Student: The target is the DUF1499 domain-containing protein from Zhongshania.
Target sequence: MYKLIILLAASALSACSTAPMQNAANTQFGPCPSAPRCVSSLEVGSKHIAALTVNSVEQWQLLQETLLNMPRTNVVERQANYLHAVTHSAIMRYRDDIELRYQPNTNRAEVRSASYLGYYDFEVNRERVETLRKLFNAAKNN
Starting binder sequence: VSDEELERRIRRFRRDLERLAQDPRATIEDLEDLLEAIQEAMKGYSPEQKRALRDELMPLVDETFEELRRR

Folding the sequences together gives this model.
């Protein structure tokens, strides 16, 4: 059956549009675009950013709440171990997609933050993830 | 930085990008070098100031990249 080939073609299209690609049987994100407007814990090199440490389902819930409390951030899709959120600029021109995937067996949440369009994000995606990490770590102490 | 300093820096960066787009010998590496310099200058800006800078410069960065890529 050619279903796997079709999924690979869809992956290429999703990478070109930079929208997150979903795979219900797979906990991985789609790749970052080639342009410098994305960070991911699954990338290497200049696009790499550390995953978050998540030691329990309660912390996973806290991480999701922390992200959704950030300014102009709204849920797109939520599953038991997955969250896709978007944030918009005040002029609604720029969309950034944030994905979290919780891996309880390794006590981590993989993270991807990527701008939907444009060439360069001015490091906004790296800063968003580091801000989330700081807020989440602070909230864990409560 | 102050709002006045932010506006001065944004105007300077816009001129630098425009100069790059107008220089027939400029390359994508030259754009990457300029973007690195802008990123370094942004260190210490507030989140609001970074948003303002991005909103002002991103369209020109996109235009400059497309111009250089076509060469």
């Amino acid at each position: 059956m050619y279903k796997l080939i079709i999924l690979l073609a869809a992956s290429a299209l999703s990478a070109c549009s930079t929208a997150p690609m979903q795979n219900a049987a797979n906990t991985q994100f789609g790749p970052c675009p080639s342009a410098p407007r994305c960070v991911s814990s699954l990338e290497v090199g200049s696009k790499h950013i550390a995953a978050l440490t998540v030691n329990s389902v309660e912390q996973w819930q806290l991480l999701q709440e922390t992200l959704l409390n950030m300014p102009r951030t709204n849920v797109v899709e939520r599953q038991a171990n997955y969250l896709h959120a978007v944030t918009h600029s005040a002029i609604m021109r720029y969309r950034d997609d944030i994905e979290l995937r919780y891996q309880p067996n390794t006590n981590r949440a993989e993270v991807r933050s990527a701008s939907y369009l444009g060439y360069y994000d001015f490091e906004v995606n790296r800063e968003r993830v580091e801000t989330l990490r700081k807020l989440f770590n602070a909230a864990k102490n409560n | 930085v102050s709002d006045e300093e932010l506006e001065r820096r944004i105007r300077r960066f816009r001129r630098d990008l425009e100069r790059l787009a107008q220089d027939p010998r400029a390359t994508i590496e030259d754009l990457e070098d300029l973007l690195e310099a802008i990123q370094e200058a942004m260190k210490g800006y507030s989140p609001e100031q970074k948003r303002a800078l991005r909103d002002e410069l991103m369209p020109l960065v996109d235009e400059t990249f497309e111009e250089l890529r076509r060469r």
Everything said here about structure and binding is a likely but unverified prediction, computed with a structural model rather than measured.

Student: I'd be much obliged if you could tell me whether E32Y and F65V together improve the binder's affinity for the target. Glu32 is on helix 2 and Phe65 on helix 3.

Tutor: No, predicted affinity drops, so the starting design remains the incumbent. There, binder Phe65 rests against target Tyr119, while Glu32 only grazes it. The model can't settle the variant on the target, so there are no new contacts to read. Valine offers less surface than phenylalanine and no aromatic ring, which may matter beside a tyrosine, but the two mutations aren't separated.

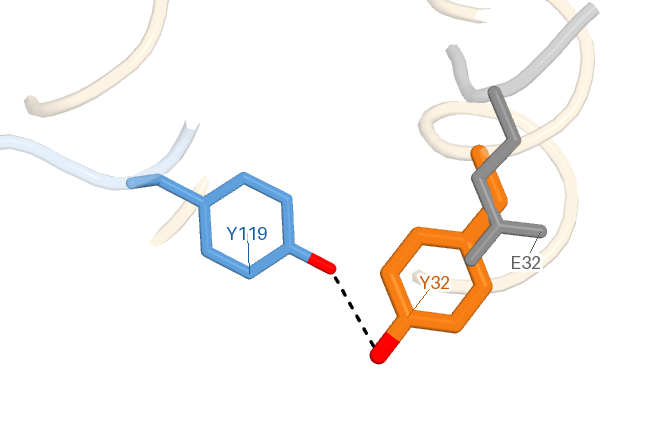
Close-up of E32Y near target Tyr119, with the old side chain in gray, the new one in orange and the target in blue. In every panel, a dashed line is a polar contact in that particular model; the text follows the consensus of the predictions, so the two can differ.

Student: Is binding impaired by I38V, on helix 2?

Tutor: No, the model expects it to be preserved, at about the incumbent's level. Binder Ile38 sits against target Phe122, and Val38 still does. Valine is only slightly smaller and just as greasy, which probably explains the tie. Around it, binder Gln39 gains a hydrogen bond to target Glu123, while Leu35 lets go of Phe122. With no gain to bank, Ile38 stays.

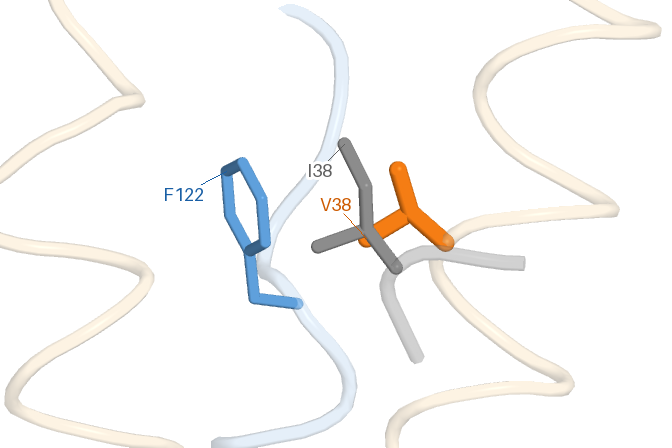
Close-up of I38V beside target Phe122.

Student: Real talk, is R54L bad news for binding? Arg54 is in the middle of helix 3.

Tutor: Yes, predicted binding suffers, and the incumbent keeps its arginine. Arg54 lies along target Phe122 and Val124. Leucine might seem a fair partner for those two, yet the model finds no dependable placement for the variant. What leucine lacks is the positive charge and the polar end, so the likely inference is that this spot needs more than grease.

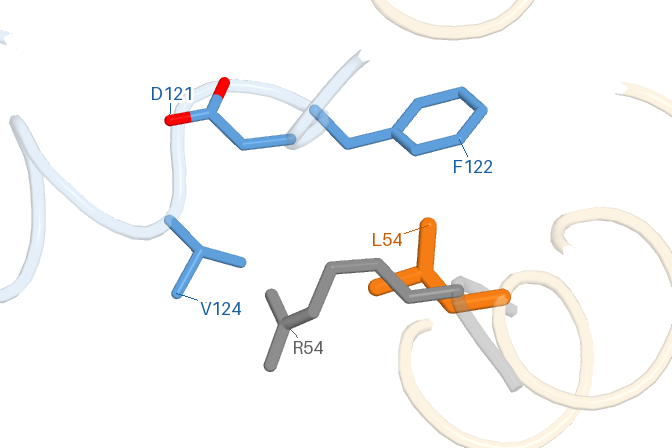
Close-up of R54L with target residues Asp121, Phe122 and Val124.

Student: Predict the consequence of K50E for target engagement. Lys50 is near the start of helix 3.

Tutor: Probably weaker engagement, so Lys50 stays. In the incumbent it forms a salt bridge with target Glu127. Glutamate reverses the charge, putting negative opposite negative, and repulsion is the natural suspect. The model gives no trustworthy pose for the variant, so that remains an inference.

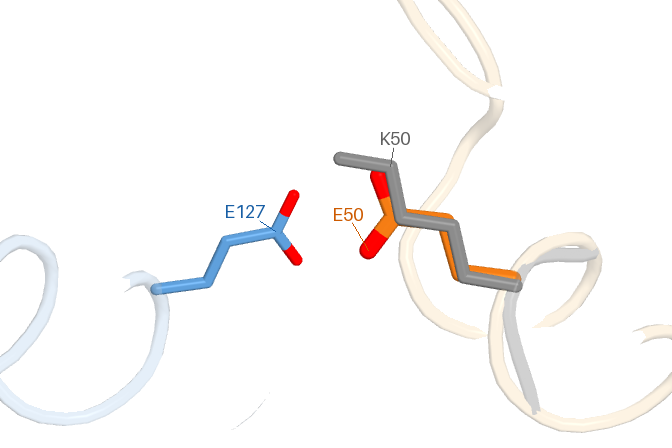
Close-up of K50E near target Glu127, with the variant laid onto the earlier design's pose.

Student: Determine whether the Q39R variant retains, exceeds or falls short of the incumbent's binding. Gln39 is on helix 2.

Tutor: It's predicted to exceed it, so Q39R is carried forward. Gln39 already touches target Glu123; Arg39 keeps that contact and adds a salt bridge to the same residue. Swapping a neutral side chain for a positive one opposite a glutamate is a plausible source of the gain. Binder Met42 also reaches Glu123 now, and Arg54 reaches target Asp121.

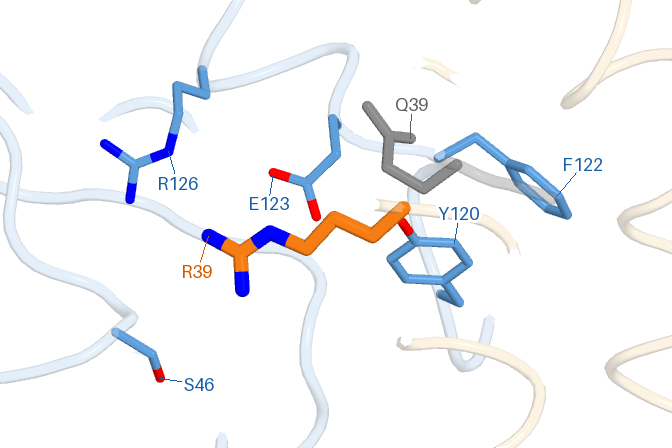
Close-up of Q39R with target residues Ser46, Tyr120, Phe122, Glu123 and Arg126.

Student: Could you describe how V61A fares compared with the new incumbent? Val61 is on helix 3.

Tutor: It fares worse in the predictions, and Val61 stays. Both valine and alanine touch target Phe122, but alanine is smaller and probably covers less of that ring. The charged contacts shift too: binder Arg39 loses its salt bridge with target Glu123, and Arg54 trades target Asp96 for Glu127.

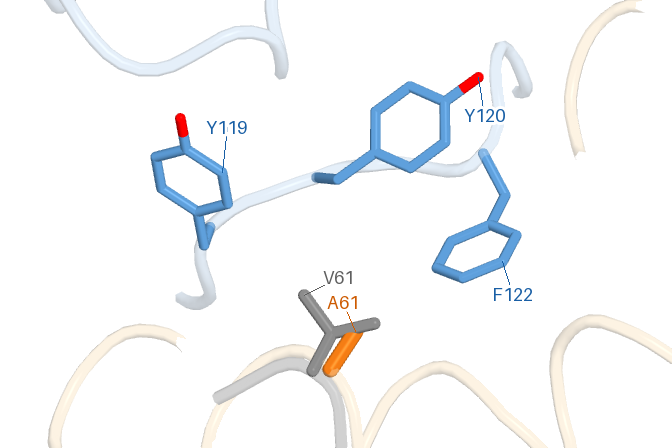
Close-up of V61A with target residues Tyr119, Tyr120 and Phe122.

Student: I'd like to know whether R39E and V61M, made together, improve affinity.

Tutor: No, predicted affinity drops, and neither mutation is kept. Binder Glu39 now sits near target Glu123, like charge facing like charge, where Arg39 had a salt bridge. Met61, meanwhile, touches more than Val61 did, adding target Tyr119 and Tyr120 to Phe122. The charge clash is the likelier culprit, though the pair can't prove it.

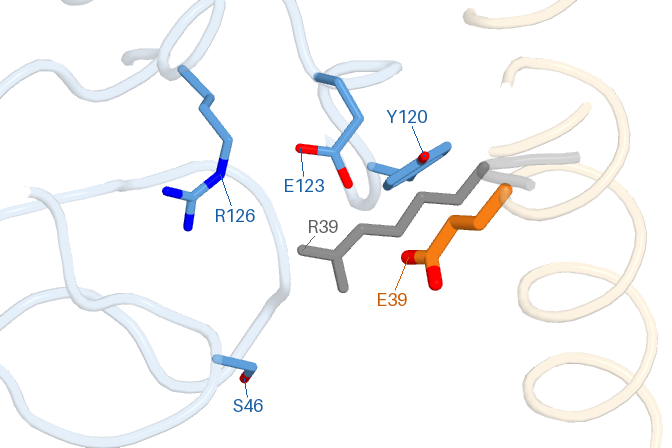
Close-up of R39E with target residues Ser46, Tyr120, Glu123 and Arg126.

Student: Is binding impaired by R54N?

Tutor: Yes, severely, according to the model, so Arg54 remains. In the incumbent it touches target Tyr94, Asp121, Phe122 and Val124, pairs with Asp96 in a salt bridge and hydrogen-bonds to Ser115, all despite target Arg128 being close by with the same charge. Asparagine is polar but short and uncharged, so it can't replace that salt bridge. The variant finds no reliable pose.

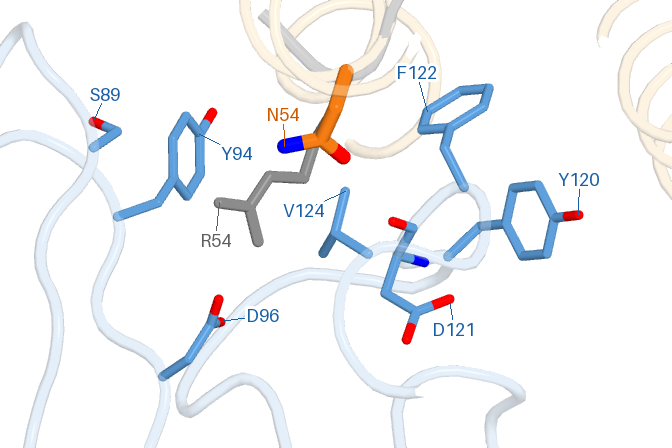
Close-up of R54N with target residues Ser89, Tyr94, Asp96, Tyr120, Asp121, Phe122 and Val124.

Student: And L57F, also on helix 3: good news or bad for binding?

Tutor: Good news: predicted binding rises, and L57F joins Q39R in the incumbent. Leu57 and Phe57 both sit against target Phe122, so the partner is unchanged. The new side chain is larger and aromatic, which may suit an aromatic neighbor better. The gain comes even though binder Arg39 no longer shows its salt bridge with target Glu123, only ordinary contact.

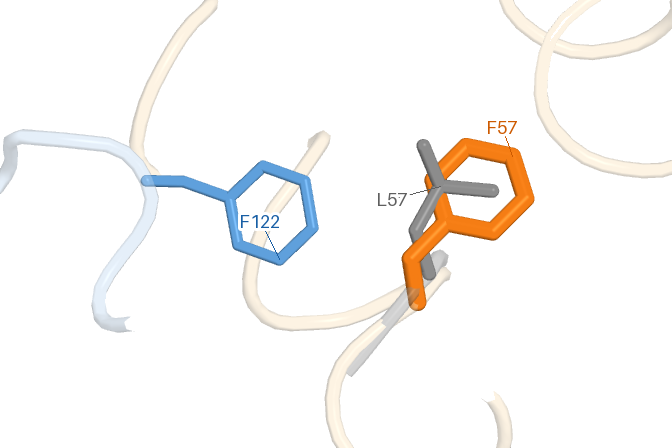
Close-up of L57F beside target Phe122.

Student: Predict the consequence of D62E with F65A. Both residues are toward the end of helix 3.

Tutor: Probably much weaker engagement, so both originals stay. Asp62's side chain hydrogen-bonds to the backbone of target Tyr119 and the residue rests on Gly118. Glu62 keeps the charge but is longer; the hydrogen bond is gone and Gly118 is hardly met. Ala65 still touches Tyr119, but with far less surface than phenylalanine. Either loss could contribute, and the pair doesn't say how much.

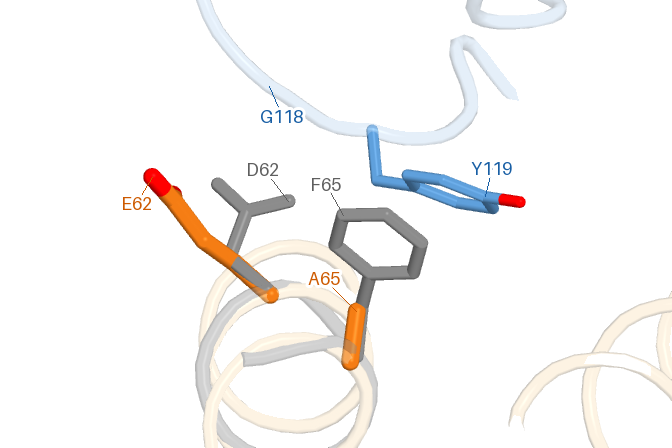
Close-up of D62E and F65A with target residues Gly118 and Tyr119.

Student: Does the variant with R54I and D55L retain, exceed or fall short of the incumbent's binding?

Tutor: It's predicted to fall far short, and the incumbent is unchanged. Arg54 holds its salt bridge with target Asp96 and hydrogen bond to Ser115, and neighboring Asp55 touches target Met92. Isoleucine can make neither polar contact. The variant has no confident placement, so the share owed to D55L is unknown.

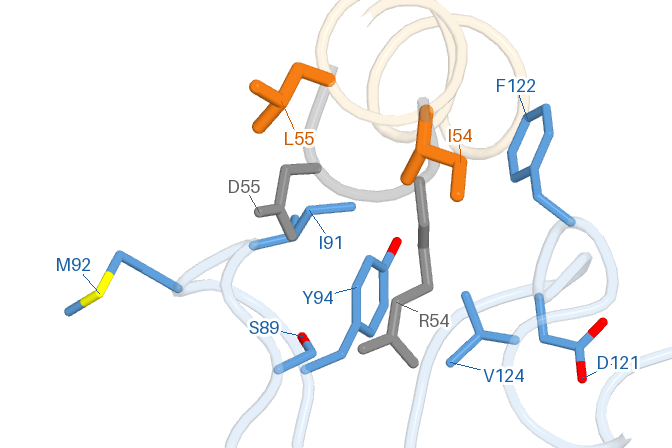
Close-up of R54I and D55L with target residues Ser89, Ile91, Met92, Tyr94, Asp121, Phe122 and Val124.

Student: How does L35Y with P47H fare? Leu35 is on helix 2, Pro47 at the start of helix 3.

Tutor: Much worse, by prediction, so Leu35 and Pro47 stay. Leu35 nestles against target Tyr119 and Tyr120, while Pro47 makes only passing contact with target Glu127 and Thr131. Tyrosine is bulkier than leucine and may not fit the same space, but the model offers no firm pose to check that, and P47H came along with it.

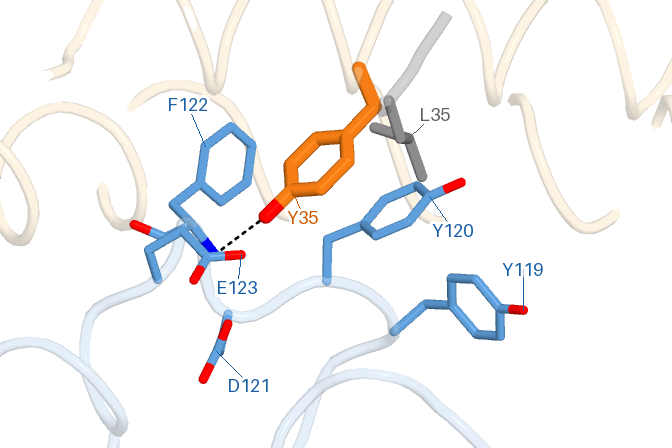
Close-up of L35Y with target residues Tyr119, Tyr120, Asp121, Phe122 and Glu123.

Student: Would R54K plus F65Y improve affinity? Lysine at least keeps the positive charge.

Tutor: No, predicted affinity drops sharply, and both originals are retained. Lysine keeps the charge but not arginine's broad, flat end group, so charge alone may not be enough for Arg54's many contacts. Tyr65 would still be aromatic, with an added hydroxyl, near target Tyr119. With no settled pose, the blame can't be divided.

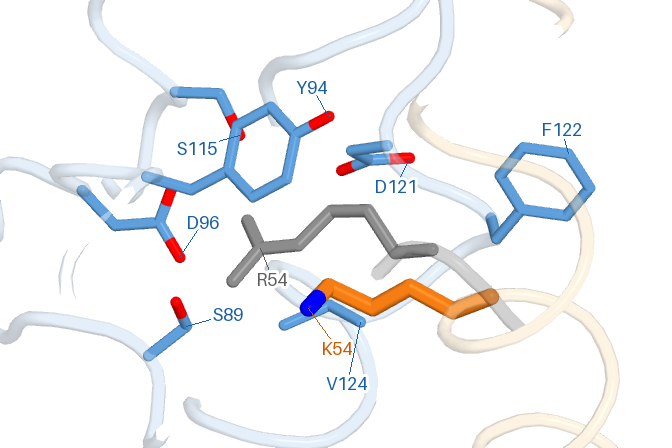
Close-up of R54K with target residues Ser89, Tyr94, Asp96, Ser115, Asp121, Phe122 and Val124.

Student: Is binding impaired by L53Y and D55S, both on helix 3?

Tutor: Yes, the model predicts impairment, so neither is adopted. Tyr53 makes fuller contact with target Phe122 than Leu53, which only brushes it. Against that, Ser55 loses Asp55's contact with target Met92, and binder Arg54 loses both its salt bridge with Asp96 and its hydrogen bond to Ser115. Losing those polar contacts probably outweighs the extra aromatic one.

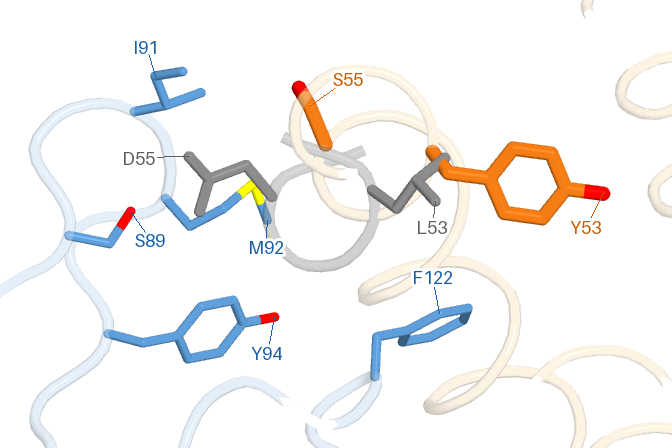
Close-up of L53Y and D55S with target residues Ser89, Ile91, Met92, Tyr94 and Phe122.

Student: Are M42Y and R54A, taken together, bad news?

Tutor: Yes, predicted binding suffers badly, and the incumbent stands. Met42, on helix 2, touches target Phe122 and Glu123. Alanine strips Arg54 of its charge and nearly all its length, which fits the harm seen with R54L and R54N alone. Whether M42Y adds to the damage is unclear, since the variant has no dependable pose.

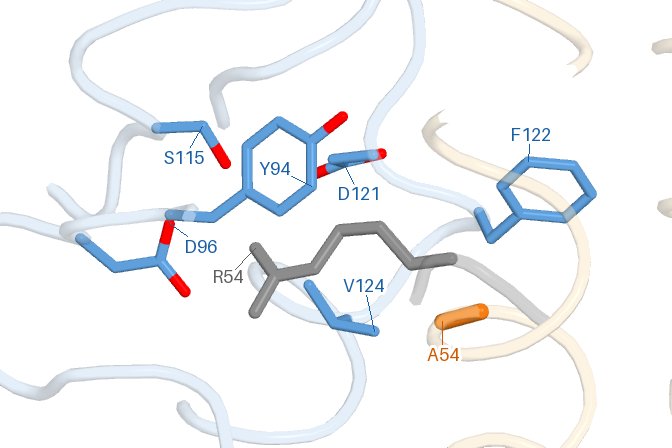
Close-up of R54A with target residues Tyr94, Asp96, Ser115, Asp121, Phe122 and Val124.

Student: Predict what R39S does to target engagement.

Tutor: Probably much weaker engagement, so Arg39 stays. Ser39 does form a hydrogen bond with target Glu123, but it's short and neutral. Arg39, even without a formal salt bridge in this incumbent, puts a long positive side chain against that negative residue, and that is likely worth more.

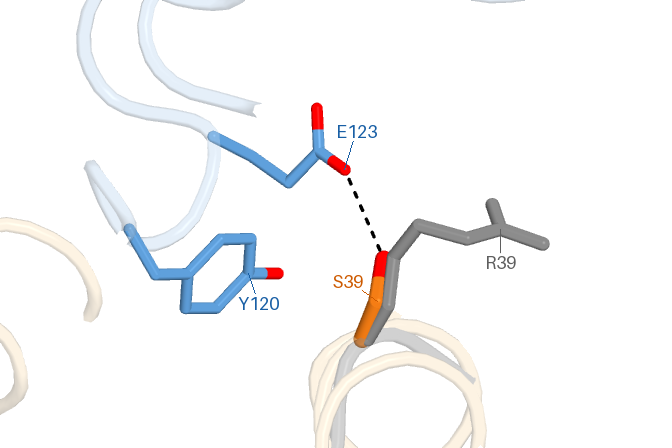
Close-up of R39S with target residues Tyr120 and Glu123.

Student: Does M58G retain, exceed or fall short of the incumbent's binding? Met58 is on helix 3.

Tutor: It's predicted to exceed it, so M58G is carried forward. The contacts don't explain why: Met58 touches target Tyr94 and Gly118, whereas Gly58 has only faint contact with Tyr94 and Phe122. Elsewhere, binder Leu53 gains Phe122 and Asp55 gains Ile91, while Ile38 loses Phe122.

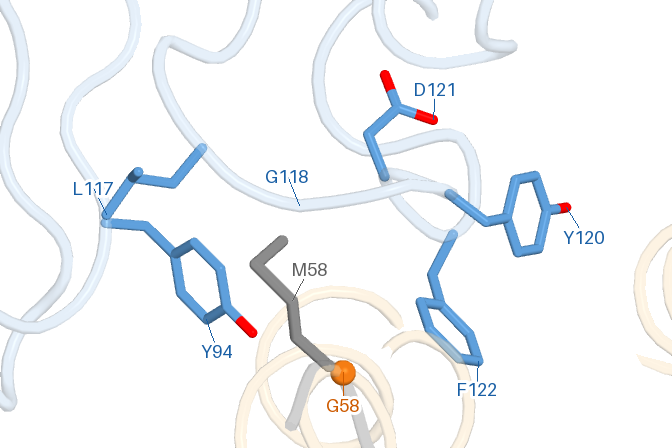
Close-up of M58G with target residues Tyr94, Leu117, Gly118, Tyr120, Asp121 and Phe122.

Student: How does the variant with R9K and Y45M compare? Arg9 is on helix 1, Tyr45 in a loop.

Tutor: It fares better in the predictions, and both mutations are adopted. Neither residue steadily touches the target before or after, so direct contacts can't account for the gain. Binder Ile38 regains target Phe122 and Met42 regains Glu123, but which mutation helps, or how, is open.

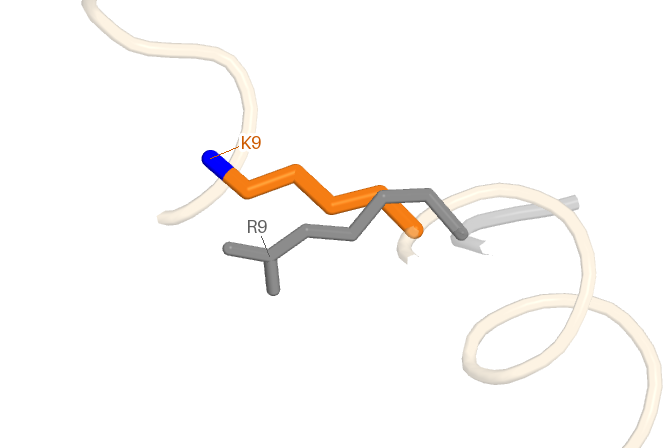
Close-up of R9K, with no target residue near enough to be drawn.

Student: So which design ends up best?

Tutor: The one carrying Q39R, L57F, M58G, R9K and Y45M, predicted to bind far better than the starting design.
Final binder sequence: VSDEELERKIRRFRRDLERLAQDPRATIEDLEDLLEAIREAMKGMSPEQKRALRDEFGPLVDETFEELRRR

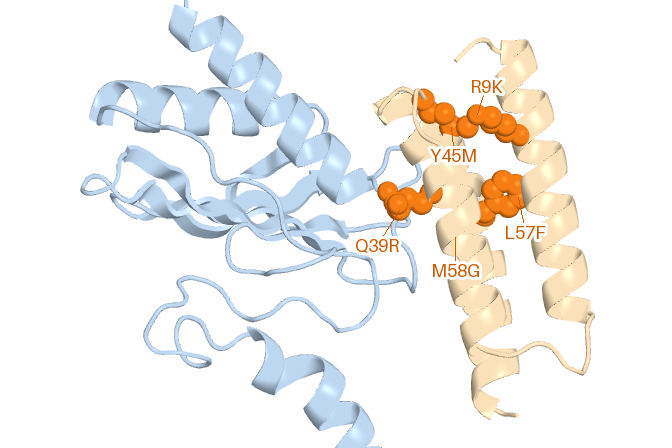
The whole final complex, with the target in pale blue, the binder in pale orange and the side chains changed from the start as orange spheres.

Student: What does this target want from a binder, then?

Tutor: The predictions favor a greasy, partly aromatic face around target Phe122, Tyr119 and Tyr120, ringed by well-placed charges. Binder Arg54 looks the most demanding: leucine and asparagine each fail alone, and isoleucine, lysine and alanine fail in company. Keep arginine there, within reach of target Asp96 and Ser115.

Opposite the acidic residues, use positive side chains: Arg39 for target Glu123 and Lys50 for Glu127. Avoid glutamate at either position, though at 39 it was tried only alongside V61M. Serine at 39 is a poor substitute too.

Against Phe122, favor phenylalanine at 57 and valine at 61, where alanine looks too small and methionine is unresolved. Position 38 accepts isoleucine or valine about equally.

Near Tyr119, keep Asp62 and Phe65, and keep Leu35 and Met42 on helix 2. The replacements tried at these four positions all came in losing pairs, so that advice is more tentative. Glycine at 58 is favored for reasons the contacts don't show, a reminder that counting on contacts alone can mislead.